The target is a RelE/StbE family addiction module toxin from Parabacteroides: MEIVWSSFATEGLFSILEYVETDFGSRVSQRVYTDIMGYIETLTKFPNLGIHDDIFSTETLEVRYLLCKQNIIYYLIYKETIYLLSIANSNQSSDRIRKVIADYLRLYK

The starting design is a helical minibinder of 88 residues: EFDFDDDEEMRNFVDLMRAVLDSNNRDDMRDFIEMVREVLDDDEDFGLFMRPFANPDDDDLDEEELRERFRRFLRYAVEILEERLAAA

Modelled complex:
Amino acid sequence: MEIVWSSFATEGLFSILEYVETDFGSRVSQRVYTDIMGYIETLTKFPNLGIHDDIFSTETLEVRYLLCKQNIIYYLIYKETIYLLSIANSNQSSDRIRKVIADYLRLYK
Amino acid sequence: EFDFDDDEEMRNFVDLMRAVLDSNNRDDMRDFIEMVREVLDDDEDFGLFMRPFANPDDDDLDEEELRERFRRFLRYAVEILEERLAAA
């Protein structure tokens, strides 16, 4: 399957890597990057690996999430493509994550 | 119910299993079982699937022991899910 990155997911990844590099150094930050990218690679073969999210899913848009240690990856599956909606630390507000997902889903109506 | 909290090194897998069980979504449980069975039958698929769940930070860990340990986790996960599906 093809992977498409939303701007929010890209910004989320960079934010995580930046704070990890600042607090724990470049080697730890590279490991976090490798772990997250490994999860995403696994999704290309096993797209149903994540947990179905009933709040945002519709008949045509299947939204799922994965837990990668302290980070949450939200994605959707549409016409054989995986769209990364959000990558965020689990300490972030769930209301903001929900707003981003809702805004993204409006673009695919 | 089963408790996966005994192994902090596989926390990503434990968290996923807990979420699958807590969802009570029978279709997700069946999909997970089918996916695990495919993974256990193909070493290349197993290696790809294992990477986000069983990737130790310790340089002295034996990769083959880690793969066998994860296989045991996968088989146990299937047993738990099948028992949950049968109980309904």
């Amino acid at each position: 399957m093809e992977i498409v990155w939303s701007s929010f997911a890209t910004e989320g990844l960079f934010s995580i890597l930046e704070y990890v590099e600042t607090d724990f150094g470049s080697r730890v930050s590279q490991r976090v990057y490798t772990d997250i990218m490994g999860y995403i690679e696994t999704l290309t073969k096993f797209p149903n690996l994540g947990i179905h999210d009933d709040i945002f899913s519709t008949e045509t848009l299947e939204v799922r999430y994965l837990l990668c240690k302290q980070n949450i990856i939200y994605y959707l599956i549409y016409k054989e493509t995986i769209y990364l909606l959000s990558i965020a630390n689990s300490n972030q507000s769930s209301d903001r994550i929900r707003k981003v997902i809702a805004d993204y889903l409006r673009l695919y109506k | 119910e089963f408790d996966f909290d005994d192994d902090e090194e596989m926390r990503n897998f434990v968290d996923l299993m807990r979420a699958v069980l807590d969802s009570n979504n029978r279709d997700d449980m069946r999909d997970f079982i089918e996916m695990v069975r495919e993974v256990l039958d193909d070493d290349e698929d197993f290696g790809l699937f294992m990477r986000p769940f069983a990737n130790p930070d310790d340089d002295d860990l034996d990769e083959e022991e880690l793969r066998e340990r994860f296989r045991r986790f996968l088989r146990y996960a299937v047993e738990i899910l099948e028992e949950r599906l049968a109980a309904a």

The site centers on the target's hydrophobic loop residues F46, L49 and I51. A target helix alongside presents R31, Y39, E41, T42 and K45, while R64, C68 and K69 extend the surface. The binder meets it mainly through its first three helices. All structures and effects on binding here are computed, reflecting how a structure prediction model rates the interface, and none is measured.

## Step 1: position 35

M35->A, in the binder's second helix, is expected to reduce affinity. Methionine lies against target F46 and L49, whereas the alanine variant cannot be placed reliably. A methyl group probably leaves this hydrophobic patch uncovered.

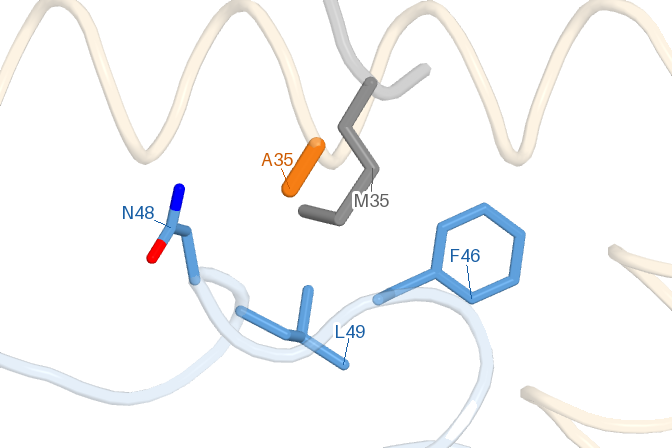
M35->A near target F46, N48 and L49, with the old side chain gray, the new one orange and target residues blue. In every panel, a dashed line is a polar contact in that particular model; the description keeps to bonds found in a majority of the models.

## Step 2: position 45

With D45->E in the binder's third helix, predicted affinity is lower. Aspartate forms a salt bridge with target K45 and rests against F46. Glutamate keeps the charge but yields no dependable model, so its extra length may be the difficulty.

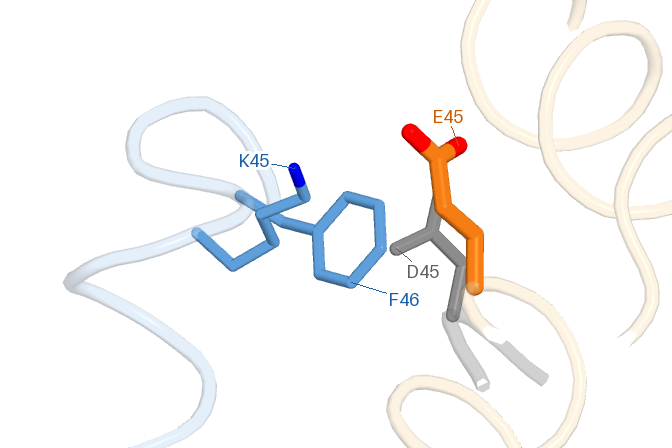
D45->E beside target K45 and F46.

## Step 3: position 48

L48->N, also in the third helix, underperforms in silico. Leucine lies across target E41, T42 and K45, and its backbone hydrogen-bonds to T42. The variant's placement is uncertain, but a polar amide is probably a poor partner for the carbon portions of those side chains.

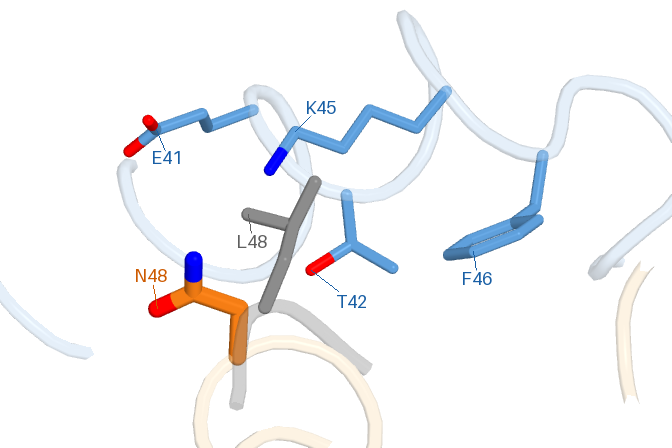
L48->N with target E41, T42, K45 and F46.

## Step 4: position 19

Predicted affinity is lower for A19->W, in the binder's first helix. Alanine sits against target I51, and tryptophan leaves the binding geometry unresolved. The space may be too tight for an indole ring.

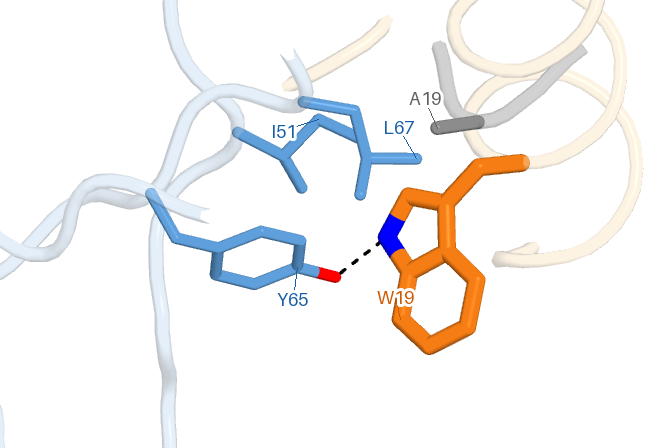
A19->W near target I51, Y65 and L67.

## Step 5: positions 19 and 38

Together, A19->Q and E38->L are expected to reduce affinity. Binder A19 contacts target I51, while E38, in the second helix, only grazes target K45 and F46. No reliable complex emerges. Glutamine could crowd I51, but either change may be responsible.

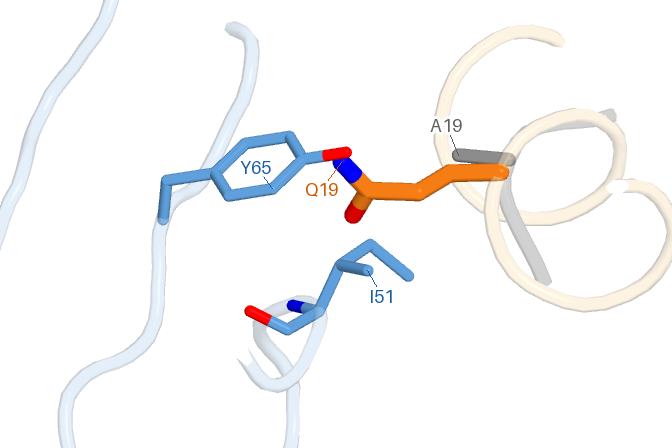
A19->Q laid onto the earlier design's pose, near target I51 and Y65.

## Step 6: positions 48 and 53

The pair L48->M and F53->W underperforms in silico. In the starting design, which is still the current lead, L48 covers target E41, T42 and K45, and F53 meets target Y39 and L49. Both replacements remain hydrophobic, yet the model cannot settle on an arrangement, and their effects cannot be separated.

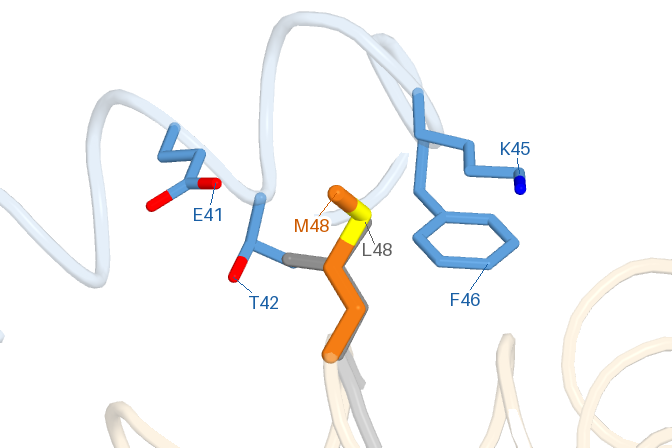
L48->M among target E41, T42, K45 and F46.

## Step 7: position 52

P52->T, in the third helix, is expected to enhance affinity. Proline rests against target Y39 and T42. Threonine keeps the Y39 contact and hydrogen-bonds to T42, while binder F49 also reaches T42.

Elsewhere, binder L16 leaves target I51, and hydrogen bonds disappear between binder N12 and the target K69 backbone, and between the binder L48 backbone and T42. The gains appear to outweigh these losses, perhaps because threonine offers both a methyl for packing and a hydroxyl for bonding. This variant becomes the current lead.

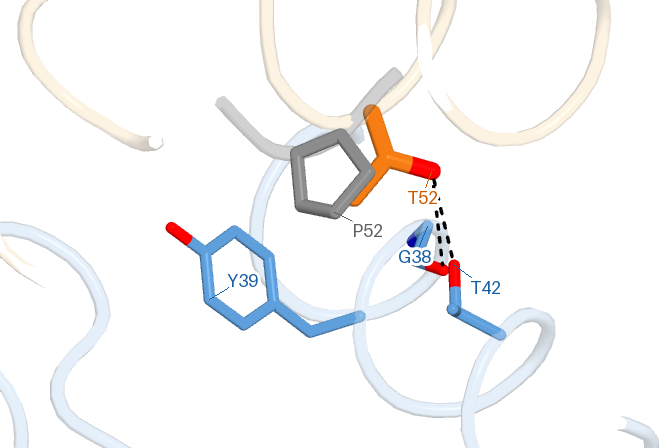
P52->T beside target G38, Y39 and T42.

## Step 8: position 48

L48->M alone leaves predicted affinity about unchanged. Methionine gives up leucine's contacts with target E41 and T42, keeps K45 and gains F46, apparently an even trade. This casts suspicion on F53->W in step 6, although the background now differs. The current lead keeps leucine.

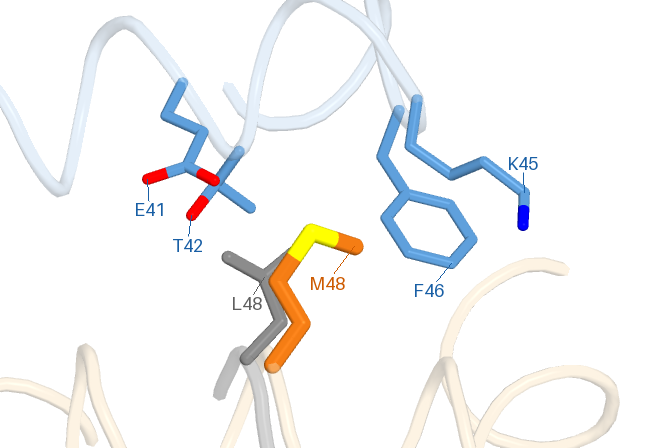
L48->M with target E41, T42, K45 and F46.

## Step 9: position 45

D45->E, now on the T52 background, underperforms in silico. Glutamate still touches target F46 but loses aspartate's salt bridge to K45. The added methylene seems to carry the carboxylate out of position, so matching charge is not enough.

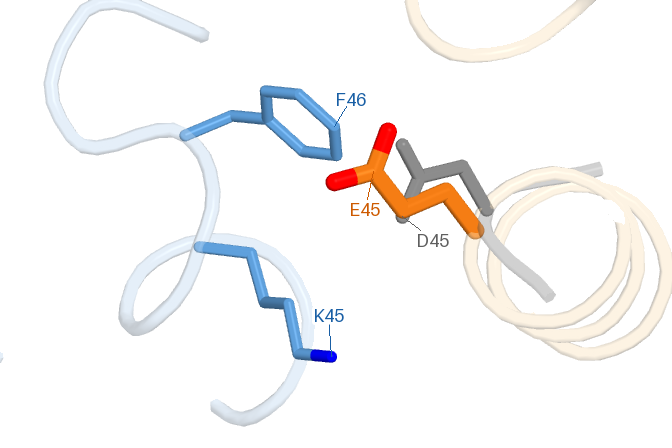
D45->E next to target K45 and F46.

## Step 10: position 45

Predicted affinity is far lower with D45->G, and no trustworthy arrangement is found. Glycine has no side chain to take over aspartate's contacts with target K45 and F46. Its flexibility may also weaken the binder's third helix.

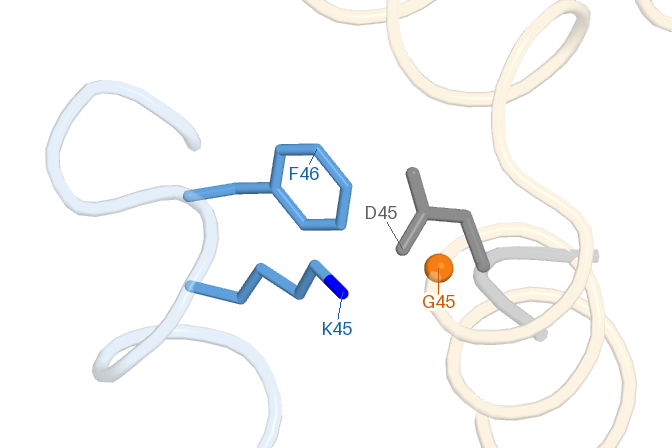
D45->G near target K45 and F46.

## Step 11: position 39

V39->Y, in the binder's second helix, is expected to reduce affinity sharply. Valine nestles against target F46, whereas the tyrosine variant has no convincing placement. A large ring plausibly overfills a space suited to a compact aliphatic group.

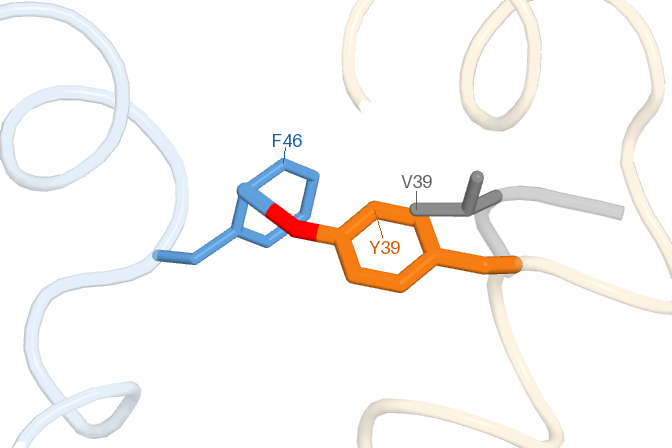
V39->Y beside target F46.

## Step 12: position 51

R51->M, in the binder's third helix, underperforms in silico. Arginine forms a salt bridge with target E41, which neutral methionine cannot reproduce. The variant's geometry is uncertain, but the missing charge pair is a likely cause.

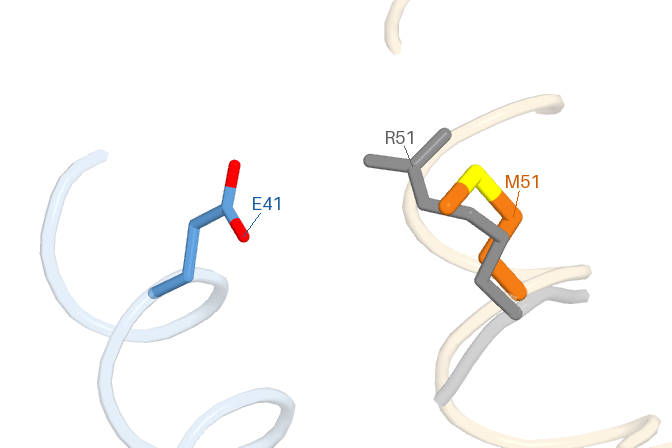
R51->M near target E41.

## Step 13: position 38

E38->M performs about as well as the current lead in silico. Both side chains merely brush target F46, and binder A19 loses contact with target I51. Added hydrophobicity seems to offer little at this margin, and the change is not carried forward.

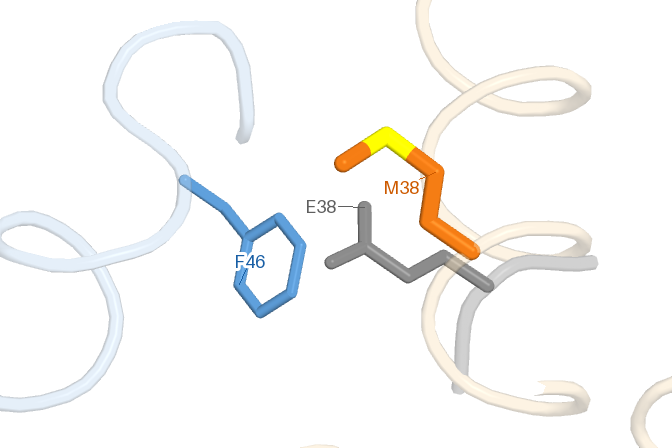
E38->M next to target F46.

## Step 14: position 16

With L16->H in the first helix, predicted affinity is far higher. Histidine preserves leucine's contact with target L49 and adds a hydrogen bond to that residue's backbone. New contacts also join binder N12 to target Y39, binder F32 to target L49, and binder M35 to target N48.

Loops often expose backbone groups that a nonpolar side chain cannot satisfy. The imidazole appears to engage one while still covering L49, which may help seat the neighboring helix. H16 joins T52 in the current lead.

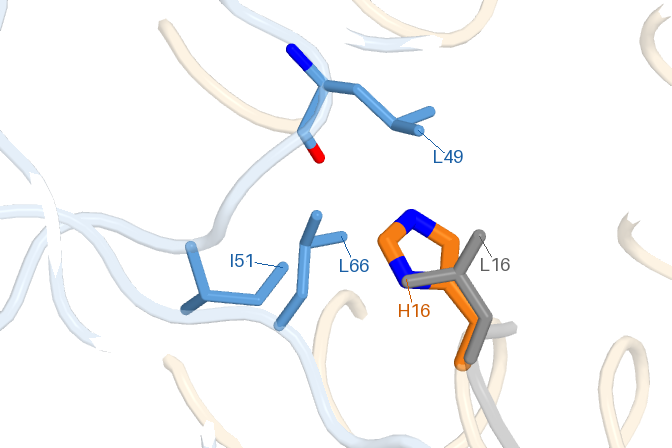
L16->H with target L49, I51 and L66.

## Step 15: positions 15 and 31

Combining D15->Q and D31->N outperforms the current lead in silico. In the binder's first helix, D15 has no persistent partner, whereas glutamine lies along target L67 and K69 and hydrogen-bonds to the K69 backbone. Position 31, in the second helix, only skims target N48 and R64 before and after.

Glutamine's longer reach is an attractive explanation, but each change also removes a negative charge, and neither is tested alone. Both are carried forward.

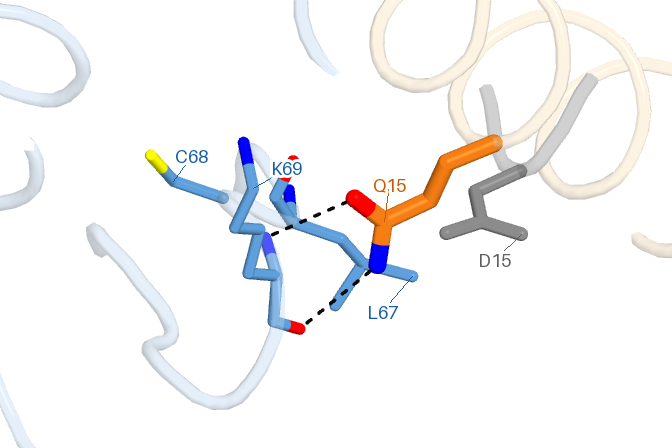
D15->Q beside target L67, C68 and K69.

## Step 16: positions 15 and 57

Q15->M together with D57->G is expected to reduce affinity. Methionine still touches target K69 but loses the L67 contact and the backbone hydrogen bond. In the binder's loop, glycine forfeits the salt bridge from D57 to target R31.

Hydrogen bonds from binder N12 to target K69 and from the binder N55 backbone to target R31 also vanish. Polar links are lost in both regions, so the cost cannot be assigned to one change.

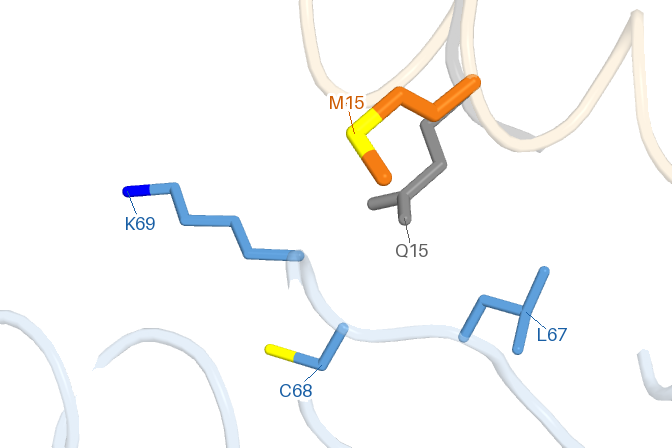
Q15->M near target L67, C68 and K69.

## Step 17: position 45

For D45->S, predicted affinity is essentially unchanged. Serine keeps the contact with target F46 and replaces the salt bridge to target K45 with a hydrogen bond, while binder D42 now pairs with that lysine. A short polar side chain seems sufficient, at least with an acid nearby. The current lead retains aspartate.

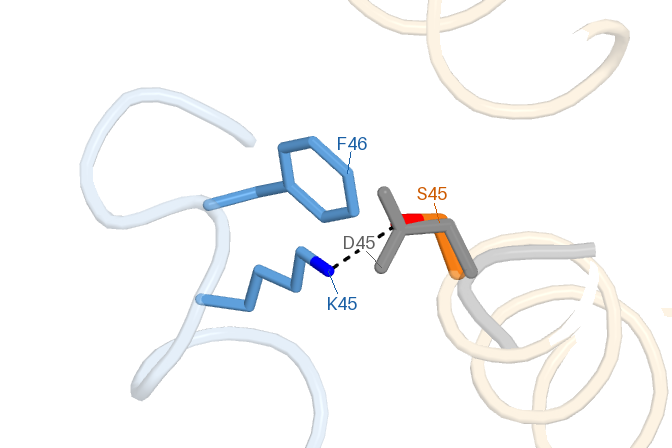
D45->S with target K45 and F46.

## The resulting design

The best design overall carries D15->Q, L16->H, D31->N and P52->T. Its interface is modelled with confidence, and its predicted affinity is far higher than that of the starting design.

Its sequence is: EFDFDDDEEMRNFVQHMRAVLDSNNRDDMRNFIEMVREVLDDDEDFGLFMRTFANPDDDDLDEEELRERFRRFLRYAVEILEERLAAA

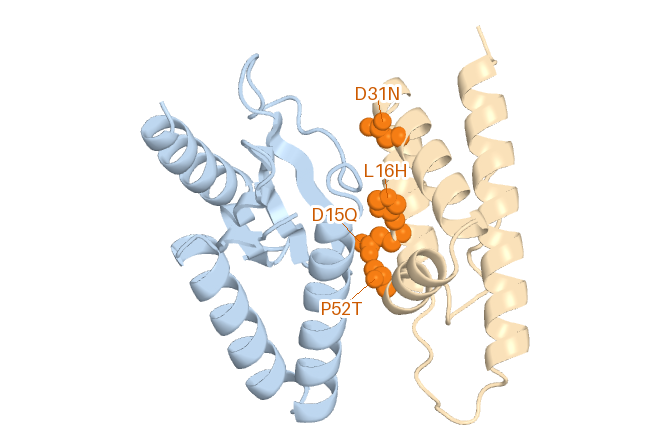
The whole final complex, with the target pale blue, the binder pale orange and side chains that differ from the start as orange spheres.

## What this target wants

The predictions favor a closely fitted hydrophobic center. Binder F32, M35, V39, F49 and F53 cover target F46 and L49, while A19 and V20 meet target I51. Binder position 35 appears to need a substantial side chain, positions 19 and 39 compact ones, and position 48 a nonpolar one such as leucine or methionine.

Around that center, they favor side chains that both pack and form hydrogen bonds: binder H16 at the target L49 backbone, T52 at target T42 and, with less certainty about its own contribution, Q15 at the target K69 backbone. Binder position 51 prefers arginine opposite target E41, and position 45 a short polar residue, aspartate or serine, opposite target K45. Salt bridges from binder D28, E38 and D57 to target R64, K45 and R31, respectively, complete the modelled rim, though their individual importance is not established.

The predictions argue against large rings at binder positions 19 and 39, alanine at 35, asparagine at 48, loss of the charge at 51, and either glutamate or glycine at 45.